Designing a minibinder for a DUF2237 domain-containing protein

How can a small helical protein grip a site built mostly from loops? This site, on a DUF2237 domain-containing protein from Ustilaginomycotina, mixes aromatic and aliphatic side chains with exposed backbone and a positively charged arginine. A binder has to cover the greasy parts while accommodating the polar groups between them.

Target sequence: MDRPLNVFGRPLTQCGTNPMTGFYRDGYCNTGTADGGSHTVAAVVSQKWLEFSASKGNDLRPILSDGCPWCLCVSRWKQSFDAFKRGELPKEGVPKVKLDATHQHALVVVSLEDLQGFAFEDGRGGSGAQDPARGGPIR

Starting binder, 83 residues: QKTYREKLYEIYDDDFVELVYSPSFIELRYKFFQKMKKKGIGYDKAFKKYLKVAKKVFKKNGVKFTKKVEKFLKEEAKYAYYN

The two are predicted to dock like this:
């Protein structure tokens, strides 16, 4: 049985388990023909996105809060991305994307380049440098 | 480290966990709640209707349906309704 692959063609990693996410409720942004929403984008949602998405008929506030990792419907992620491109939503309103946990099927709807523009930074903006004296400025 | 599903096997019977996390049960639940949402039926009312379906599925599969199961199902089904 084939393992699901992420947007890089590598084994899909887990999006999150608290709250438990994924169409099959196992923390992975896997999908199948029964998944009408294509919940393939592994994201970290913000309060601003939750409010934006609710205003567009996708109210996840009863189950999510700011900072929750969640397997989003790809079209709803695209909706916020398009609103940002139109100047209708600030960049902070587009959910950051856990690329290793984002299913390759998301690429039917959005490009890898566009997703990479919103990559979630595990180190919260860290450069990966191990210099304690330079731990501050990350630009 | 233990997955969320592995932790559930410590709390619930094996046949319960295997049923409610089976692909067919998850797919049935998603289809049911998305239909209710499209009809404008609120979650609490949708869940009451769902219980009748869920109890039949549990009986068909020989799985006990308890108050503890019902409480679990009510929280878990929110993810099929709102998502």
């Amino acid at each position: 049985m084939d393992r699901p692959l992420n947007v890089f063609g590598r084994p899909l990693t887990q999006c999150g388990t608290n709250p438990m996410t994924g169409f099959y409720r196992d923390g992975y942004c896997n999908t199948g023909t029964a998944d009408g929403g294509s919940h393939t984008v592994a994201a970290v949602v913000s309060q601003k996105w939750l409010e934006f998405s609710a205003s567009k008929g996708n109210d996840l506030r009863p189950i999510l809060s700011d900072g929750c990792p969640w397997c989003l419907c790809v079209s709803r992620w695209k909706q916020s991305f398009d609103a940002f491109k139109r100047g209708e939503l600030p960049k902070e309103g587009v959910p950051k994307v856990k690329l290793d946990a984002t299913h390759q099927h998301a690429l039917v709807v959005v490009s890898l380049e566009d997703l990479q523009g919103f990559a979630f930074e595990d180190g919260r903006g860290g450069s990966g440098a191990q210099d304690p004296a330079r731990g501050g400025p990350i630009r | 480290q233990k997955t969320y599903r592995e932790k559930l096997y410590e709390i619930y019977d094996d046949d319960f966990v295997e049923l409610v996390y089976s692909p067919s049960f998850i797919e049935l639940r998603y289809k049911f709640f998305q239909k209710m949402k499209k009809k404008g039926i609120g979650y609490d009312k949708a869940f009451k209707k769902y219980l009748k379906v869920a109890k039949k599925v549990f009986k068909k599969n020989g799985v006990k349906f308890t108050k503890k199961v019902e409480k679990f199902l009510k929280e878990e089904a929110k993810y099929a309704y709102y998502n």

All structures and binding effects here are inferred by computation, not observed in experiments. Each step swaps binder residues in the running best and is judged against it. Target residues are always marked as the target's; all others are the binder's.

Step 1. Would the T3S and Y21F variant be preferred over the starting design for engaging the target?

Prediction: Yes, it should bind better, and it becomes the running best. Phe21 in helix 2 lies against target Arg25 as Tyr21 does, so the hydroxyl seems dispensable. Neither Thr3 nor Ser3 makes a lasting contact, and the contacts leave the gain unexplained.

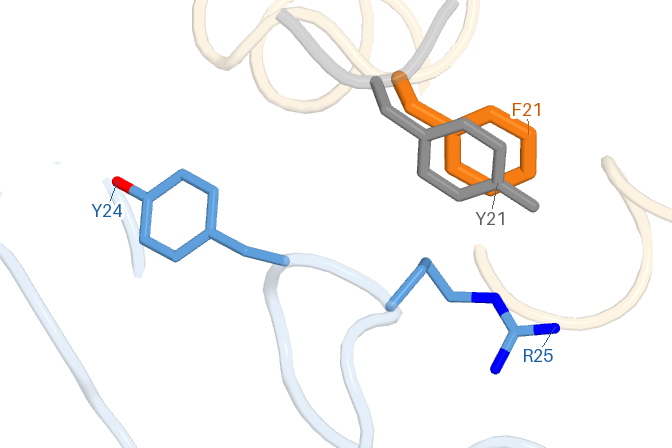
Y21F beside target Tyr24 and Arg25, with the old side chain gray, the new one orange and target residues blue. Each close-up shows one of several predicted models, with close polar atoms joined by dashes; a bond that most other predictions lack is treated as absent in the text.

Step 2. With R5Y and N83Q, is binding tightened or loosened?

Prediction: Loosened, by the look of it, so both are dropped. Arg5 in helix 1 hydrogen-bonds to the backbone of target Tyr24 and Arg25; Tyr5 keeps only the latter bond. At the C-terminus, Asn83 bonds to target His39 and Trp70, whereas Gln83 holds His39 but loses Trp70 and a backbone hydrogen bond. The longer amide may fit this spot poorly.

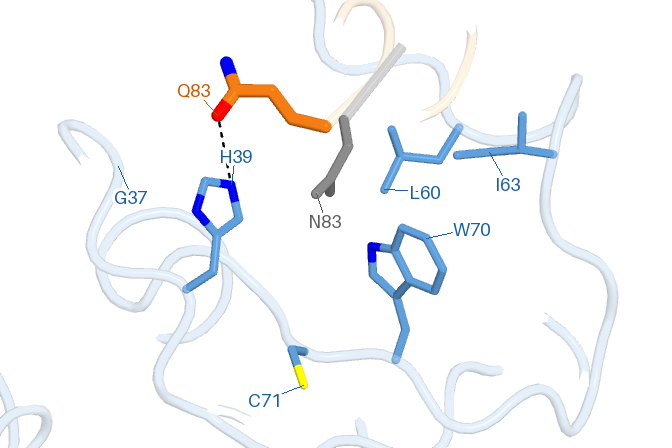
N83Q with target His39, Trp70 and their neighbors.

Step 3. Should E27Y and Y79W go into the affinity-maturation round?

Prediction: No; they seem to undermine binding severely. In the running best, Glu27 in helix 3 touches target Phe23, Tyr24 and Ala34 and hydrogen-bonds to Tyr24. Tyr79 in helix 5 nestles against target Arg25, Ile63 and Trp70. The bulkier replacements may crowd these sites, but the variant cannot be placed reliably on the target.

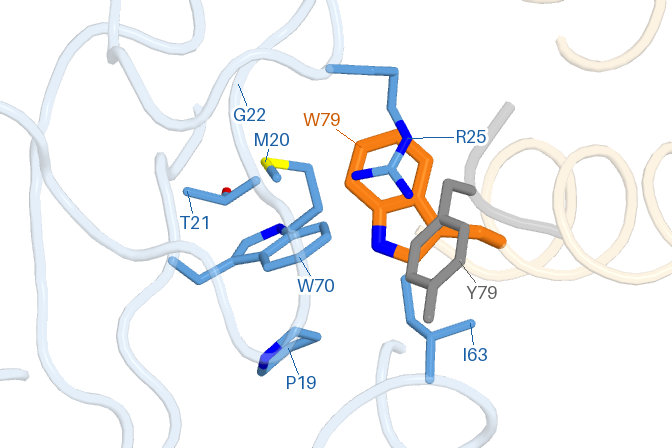
Y79W laid onto the earlier design's pose, near target Arg25, Ile63 and Trp70.

Step 4. Rate E76G and Y82M as modifications to the binder.

Prediction: Very harmful, most likely; neither is kept. Glu76 in helix 5 forms a salt bridge with target Arg25, and Tyr82 in the tail covers target Pro62 and Ile63. Glycine removes the charge and may weaken the helix, while methionine lacks a flat ring to lay on proline. No dependable binding arrangement emerges.

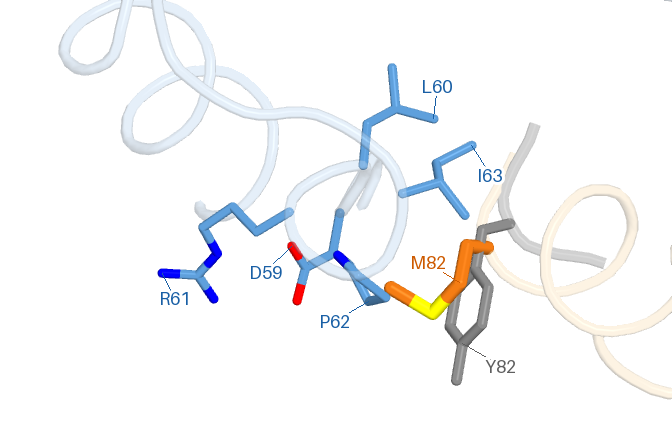
Y82M laid onto the earlier design's pose, near target Pro62 and Ile63.

Step 5. Would the Y4I and I26F variant be preferred over the running best?

Prediction: No, the running best should bind far better. Its Tyr4 in helix 1 rests on target Met20, and its Ile26 in helix 3 on target Tyr24. The variant's position is uncertain; losing a ring that suits methionine, or adding one where space may be tight, could be responsible.

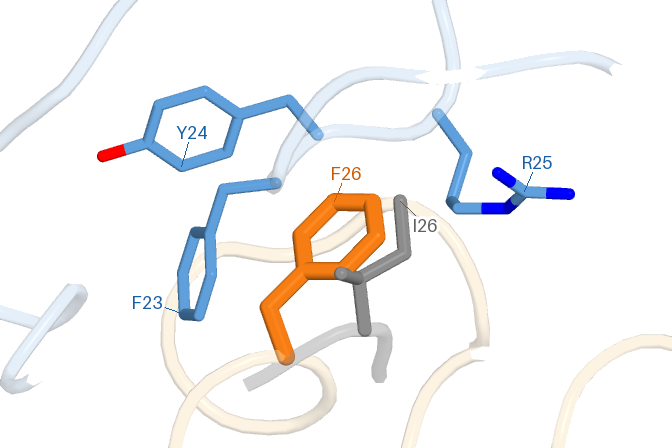
I26F beside target Phe23, Tyr24 and Arg25.

Step 6. With Y4A, Y30H and Y79H, is binding tightened or loosened?

Prediction: Greatly loosened, it appears, and all are discarded. Tyr30 in helix 3 ordinarily lies on target Phe23 and His39. Shrinking it along with Tyr4 and Tyr79 strips hydrophobic surface from three parts of the interface, which may be why no convincing complex forms.

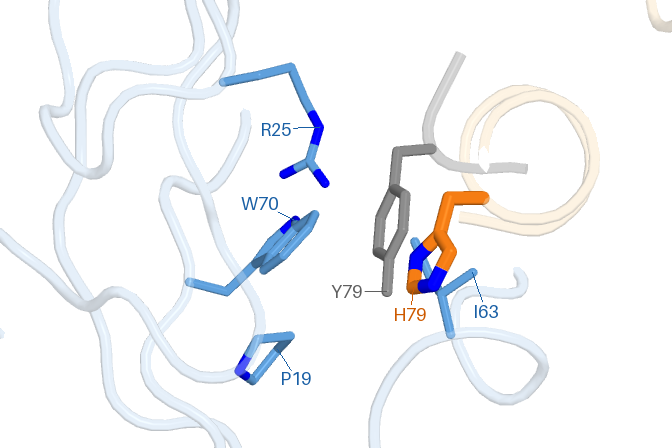
Y79H laid onto the earlier design's pose, near target Arg25, Ile63 and Trp70.

Step 7. Should F21V, R29Q and V63I go into the affinity-maturation round?

Prediction: No; together they seem to weaken binding. Val21 no longer reaches target Arg25. Gln29 in helix 3 removes the positive charge that Arg29 holds near that same arginine, but any relief appears insufficient. The binder's loop position 63 has no stable contact with either side chain.

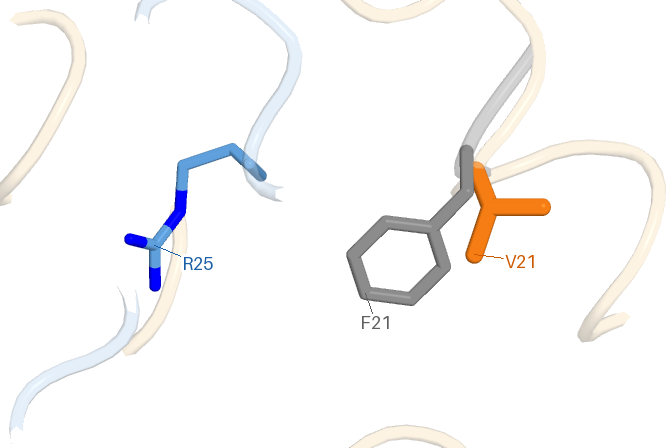
F21V beside target Arg25.

Step 8. Rate V63I and A77S as modifications to the binder.

Prediction: Beneficial, most likely, and both enter the running best. Neither position, in the loop or in helix 5, engages the target steadily before or after. Elsewhere, Arg5 settles against target Met20 and Arg29 no longer sits close to target Arg25. The effect may be indirect, through small adjustments of the fold.

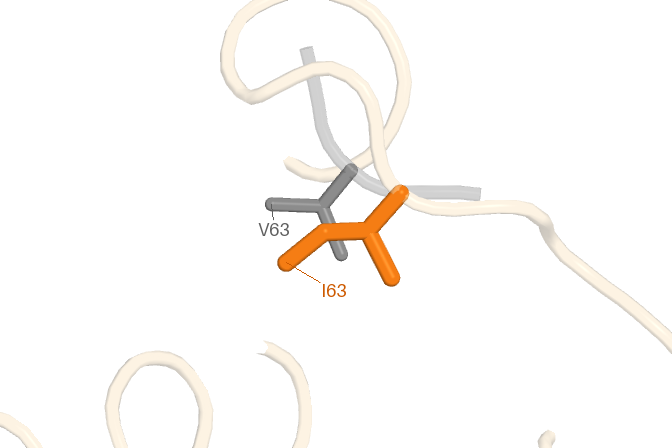
V63I, with no target residue near enough to be drawn.

Step 9. Would the R5H and E27W variant be preferred over the running best?

Prediction: No, the running best should bind much better. Histidine may be too short to copy Arg5's contact with target Met20. Tryptophan replaces Glu27, the hydrogen-bond partner of target Tyr24, with a large ring. As in step 3, a variant with an aromatic residue here finds no trustworthy placement.

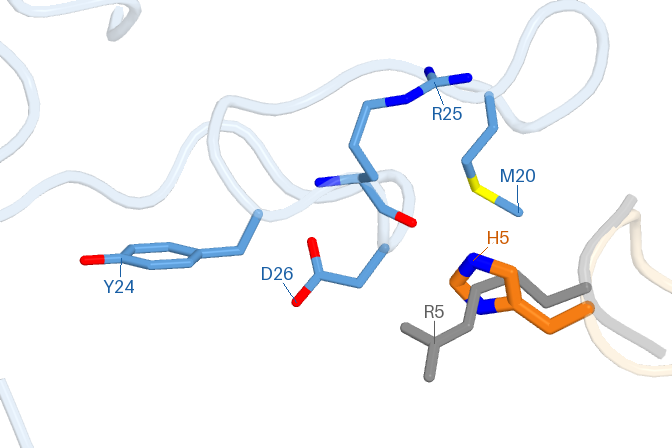
R5H laid onto the earlier design's pose, near target Met20, Tyr24 and Arg25.

Step 10. With F21L and R29Q, is binding tightened or loosened?

Prediction: Sharply loosened, by the look of it, so neither stays. Leu21 loses target Arg25, as valine does, and Arg5 slips off target Met20. Position 29 has no regular contact before or after. An aromatic face probably suits the flat guanidinium group better than a branched chain does, although both comparisons also include R29Q.

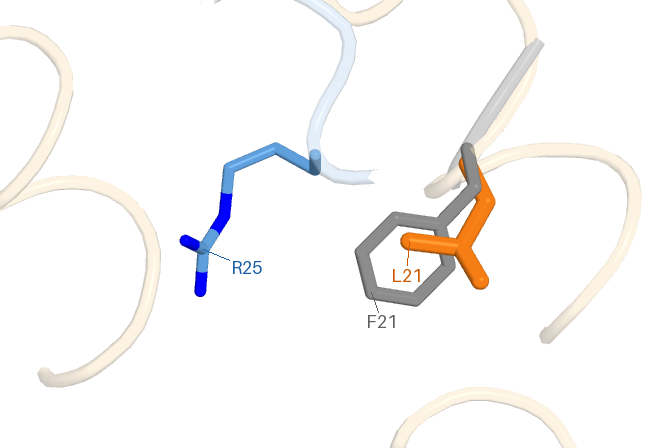
F21L beside target Arg25.

Step 11. Should I26L and E27N go into the affinity-maturation round?

Prediction: No; the pair seems to damage binding badly. Ile26 now touches target Tyr24 and Arg25, with Glu27 beside it on target Phe23, Tyr24 and Ala34. Leucine changes the branching, and asparagine is shorter and neutral. With no reliable model of the complex, their effects cannot be separated.

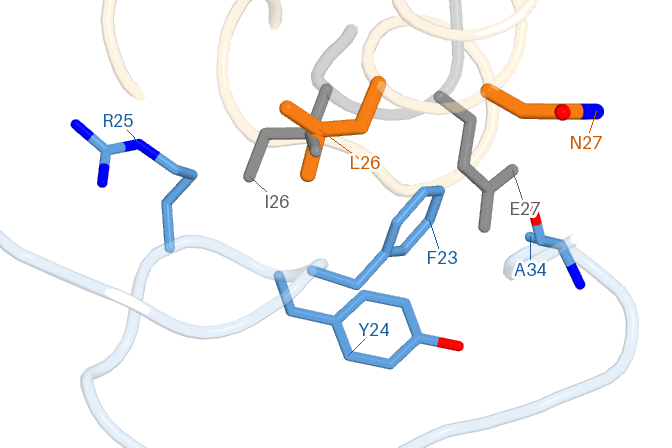
E27N and I26L with target Phe23, Tyr24, Arg25 and Ala34.

Step 12. Rate E76H and Y79D as modifications to the binder.

Prediction: Very harmful, most likely; both are rejected. His76 gives up the negative charge paired with target Arg25. Asp79 supplies one a turn away, but in place of a ring lying on target Ile63 and Trp70, where a carboxylate is probably unwelcome. How the variant would sit is unresolved.

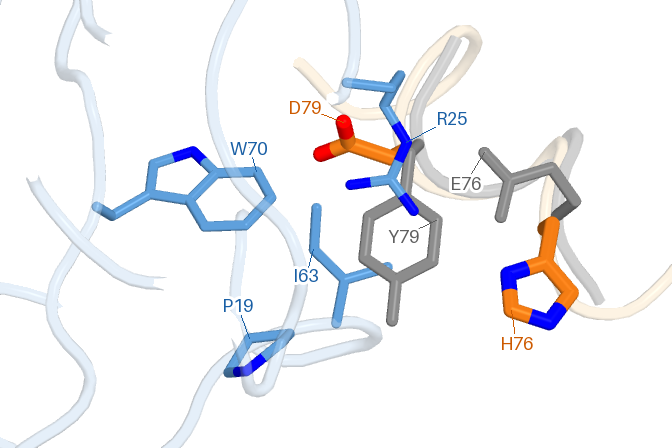
Y79D and E76H laid onto the earlier design's pose, near target Arg25, Ile63 and Trp70.

Step 13. Would the Y79F and Y82M variant be preferred over the running best?

Prediction: No, the running best should bind far better. Phe79 retains target Arg25 and Trp70, and Met82 retains target Pro62, but both lose target Ile63. Uncovering that hydrophobic side chain may cost more than Tyr30 recovers through a new hydrogen bond to the backbone of target Gly37.

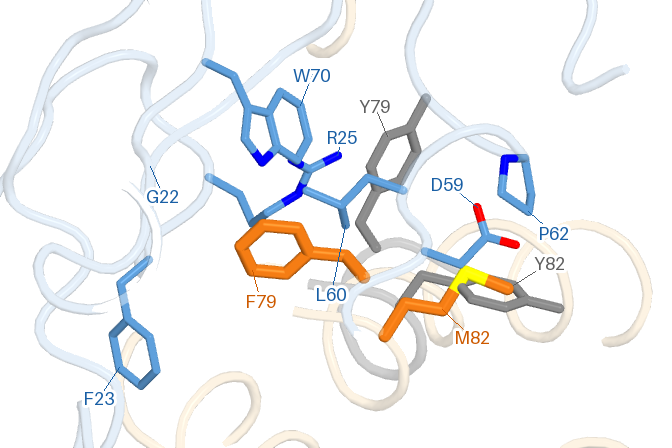
Y79F and Y82M with target Arg25, Pro62, Trp70 and their neighbors.

Step 14. With I26L, Y50F and Y79F, is binding tightened or loosened?

Prediction: Loosened, apparently, and the set is dropped. With Tyr82 present, Phe79 keeps Tyr79's partners. Leu26 trades target Arg25 for target Phe23, while position 50 in helix 4 stays out of contact. Tyr30 gains target Gly36 and Gly37, but Arg5, Pro23 and Glu27 each lose a contact, and Arg29 again approaches target Arg25. No single cause stands out.

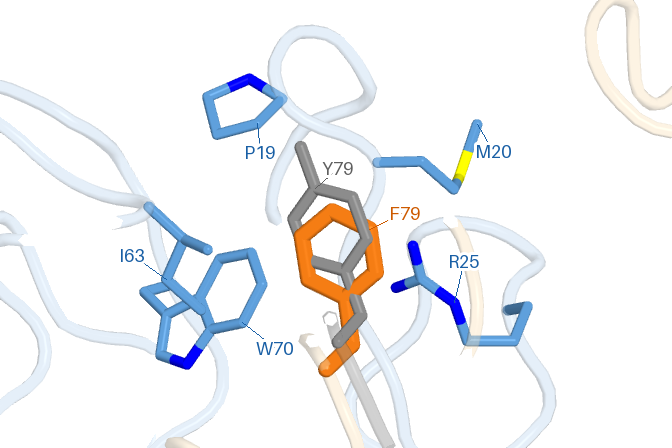
Y79F near target Arg25, Ile63 and Trp70.

Step 15. Should Y4S, R5W and E76Q go into the affinity-maturation round?

Prediction: No; they seem to undermine binding heavily. Both residues that rest on target Met20 are replaced, one by a tiny side chain and one by a bulky ring. Gln76 keeps glutamate's shape but cannot form the salt bridge to target Arg25. Any of these could explain why the variant lacks a clear position.

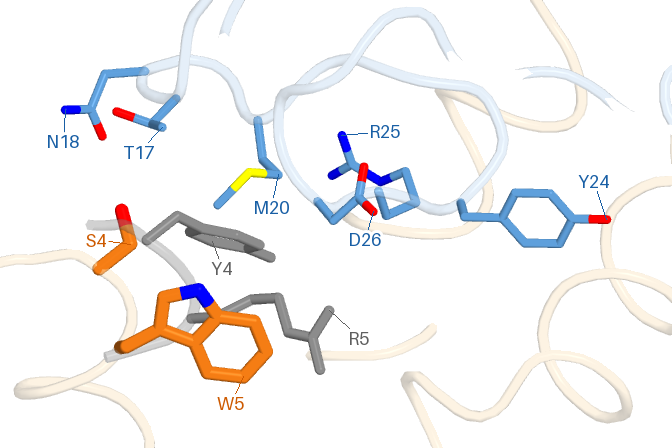
R5W and Y4S laid onto the earlier design's pose, near target Met20, Tyr24 and Arg25.

Step 16. Rate K7E, I26L and A80G as modifications to the binder.

Prediction: Beneficial, most likely, and all join the running best. Leu26 again moves from target Arg25 to target Phe23 while keeping Tyr24. Positions 7 in helix 1 and 80 in helix 5 make no persistent contact, yet the binder shifts. Arg5 leaves target Met20 to bond with the backbone of target Tyr24, and Tyr30 gains target Gly36. Against this, Glu27 loses target Phe23 and its hydrogen bond to Tyr24, and Arg29 nears target Arg25. Since I26L also appears in weaker variants, the gain belongs to the combination.

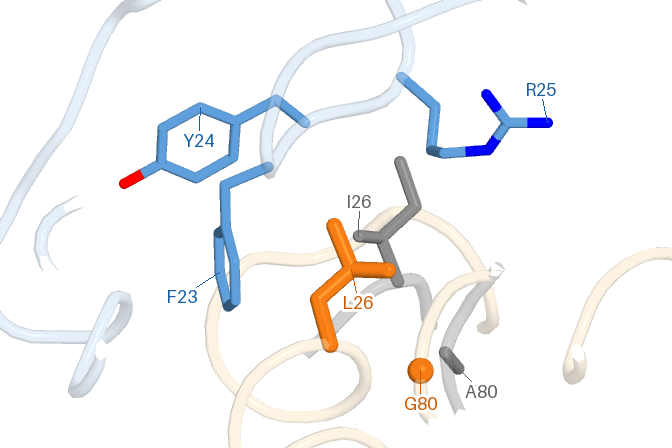
I26L and A80G with target Phe23, Tyr24 and Arg25.

Step 17. Would the P23E and R29Q variant be preferred over the running best?

Prediction: No, the running best should bind better. Pro23 in helix 3 simply leans on target Tyr24; Glu23 adds a hydrogen bond to it and reaches target Ala34. Gln29 removes the like-charge pairing, and Lys78 gains target Ile63, though Glu76 stops packing against target Arg25. These mostly attractive changes do not explain the decline, but proline's rigidity may matter.

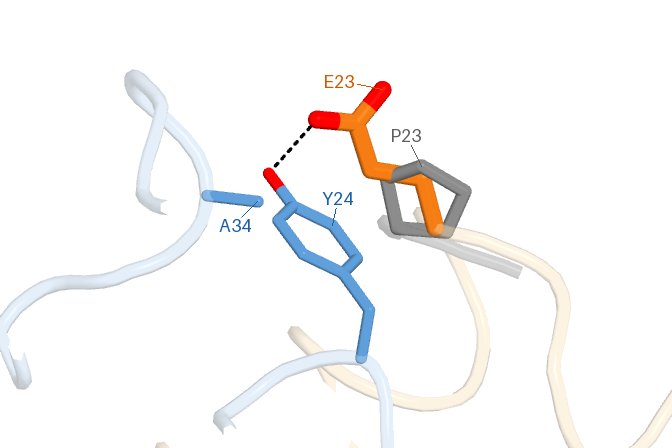
P23E beside target Tyr24 and Ala34.

Step 18. With F21M, E27D and E76M, is binding tightened or loosened?

Prediction: Strongly loosened, by the look of it, so none is kept. Target Arg25 is deprived of both Phe21's ring and Glu76's charge, and the shorter Asp27 may miss target Ala34. The variant cannot be positioned with confidence, so these reasons remain conjecture.

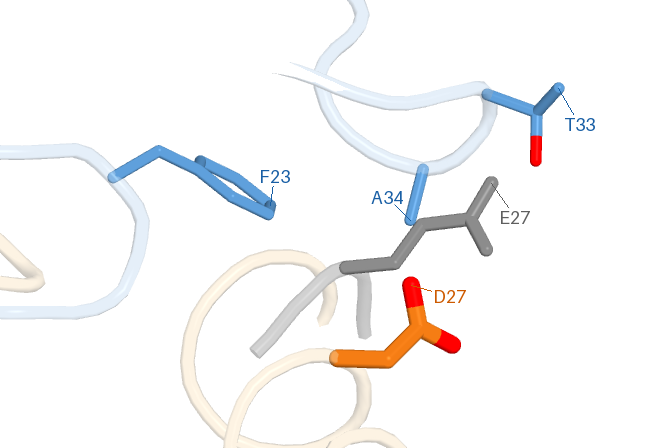
E27D near target Phe23, Thr33 and Ala34.

The best design overall comes from step 16 and carries T3S, K7E, Y21F, I26L, V63I, A77S and A80G. Its interface is modelled with confidence, and it is predicted to bind far better than the start.

Final binder: QKSYREELYEIYDDDFVELVFSPSFLELRYKFFQKMKKKGIGYDKAFKKYLKVAKKVFKKNGIKFTKKVEKFLKEESKYGYYN

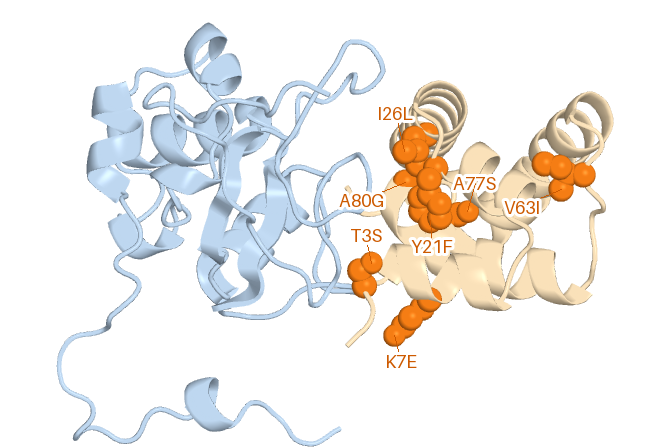
The final complex, with the target pale blue, the binder pale orange and side chains that differ from the start as orange spheres.

What does this target want from a binder? The predictions favor surrounding target Arg25 with aromatic rings at 21 and 79 and a glutamate at 76. They favor tyrosines over the hydrophobic patches: Tyr4 on target Met20, Tyr30 on target Phe23 and His39, Tyr79 on target Ile63 and Trp70, and Tyr82 on target Pro62 and Ile63. Around target Tyr24 and Ala34, the preferred set is Pro23, an aliphatic residue at 26 and Glu27. Arg5 supplies a hydrogen bond to the target's backbone, and Asn83 bonds to target His39 and Trp70.

The predictions disfavor variants that shrink the contacting rings, put aromatics at 26 or 27, or remove the charge at 76. Even variants that neutralize Arg29, an apparent source of repulsion, fare worse. Because the swaps always come in groups, these preferences remain inferences, and the favored groups pair conservative changes with an intact aromatic core and salt bridge.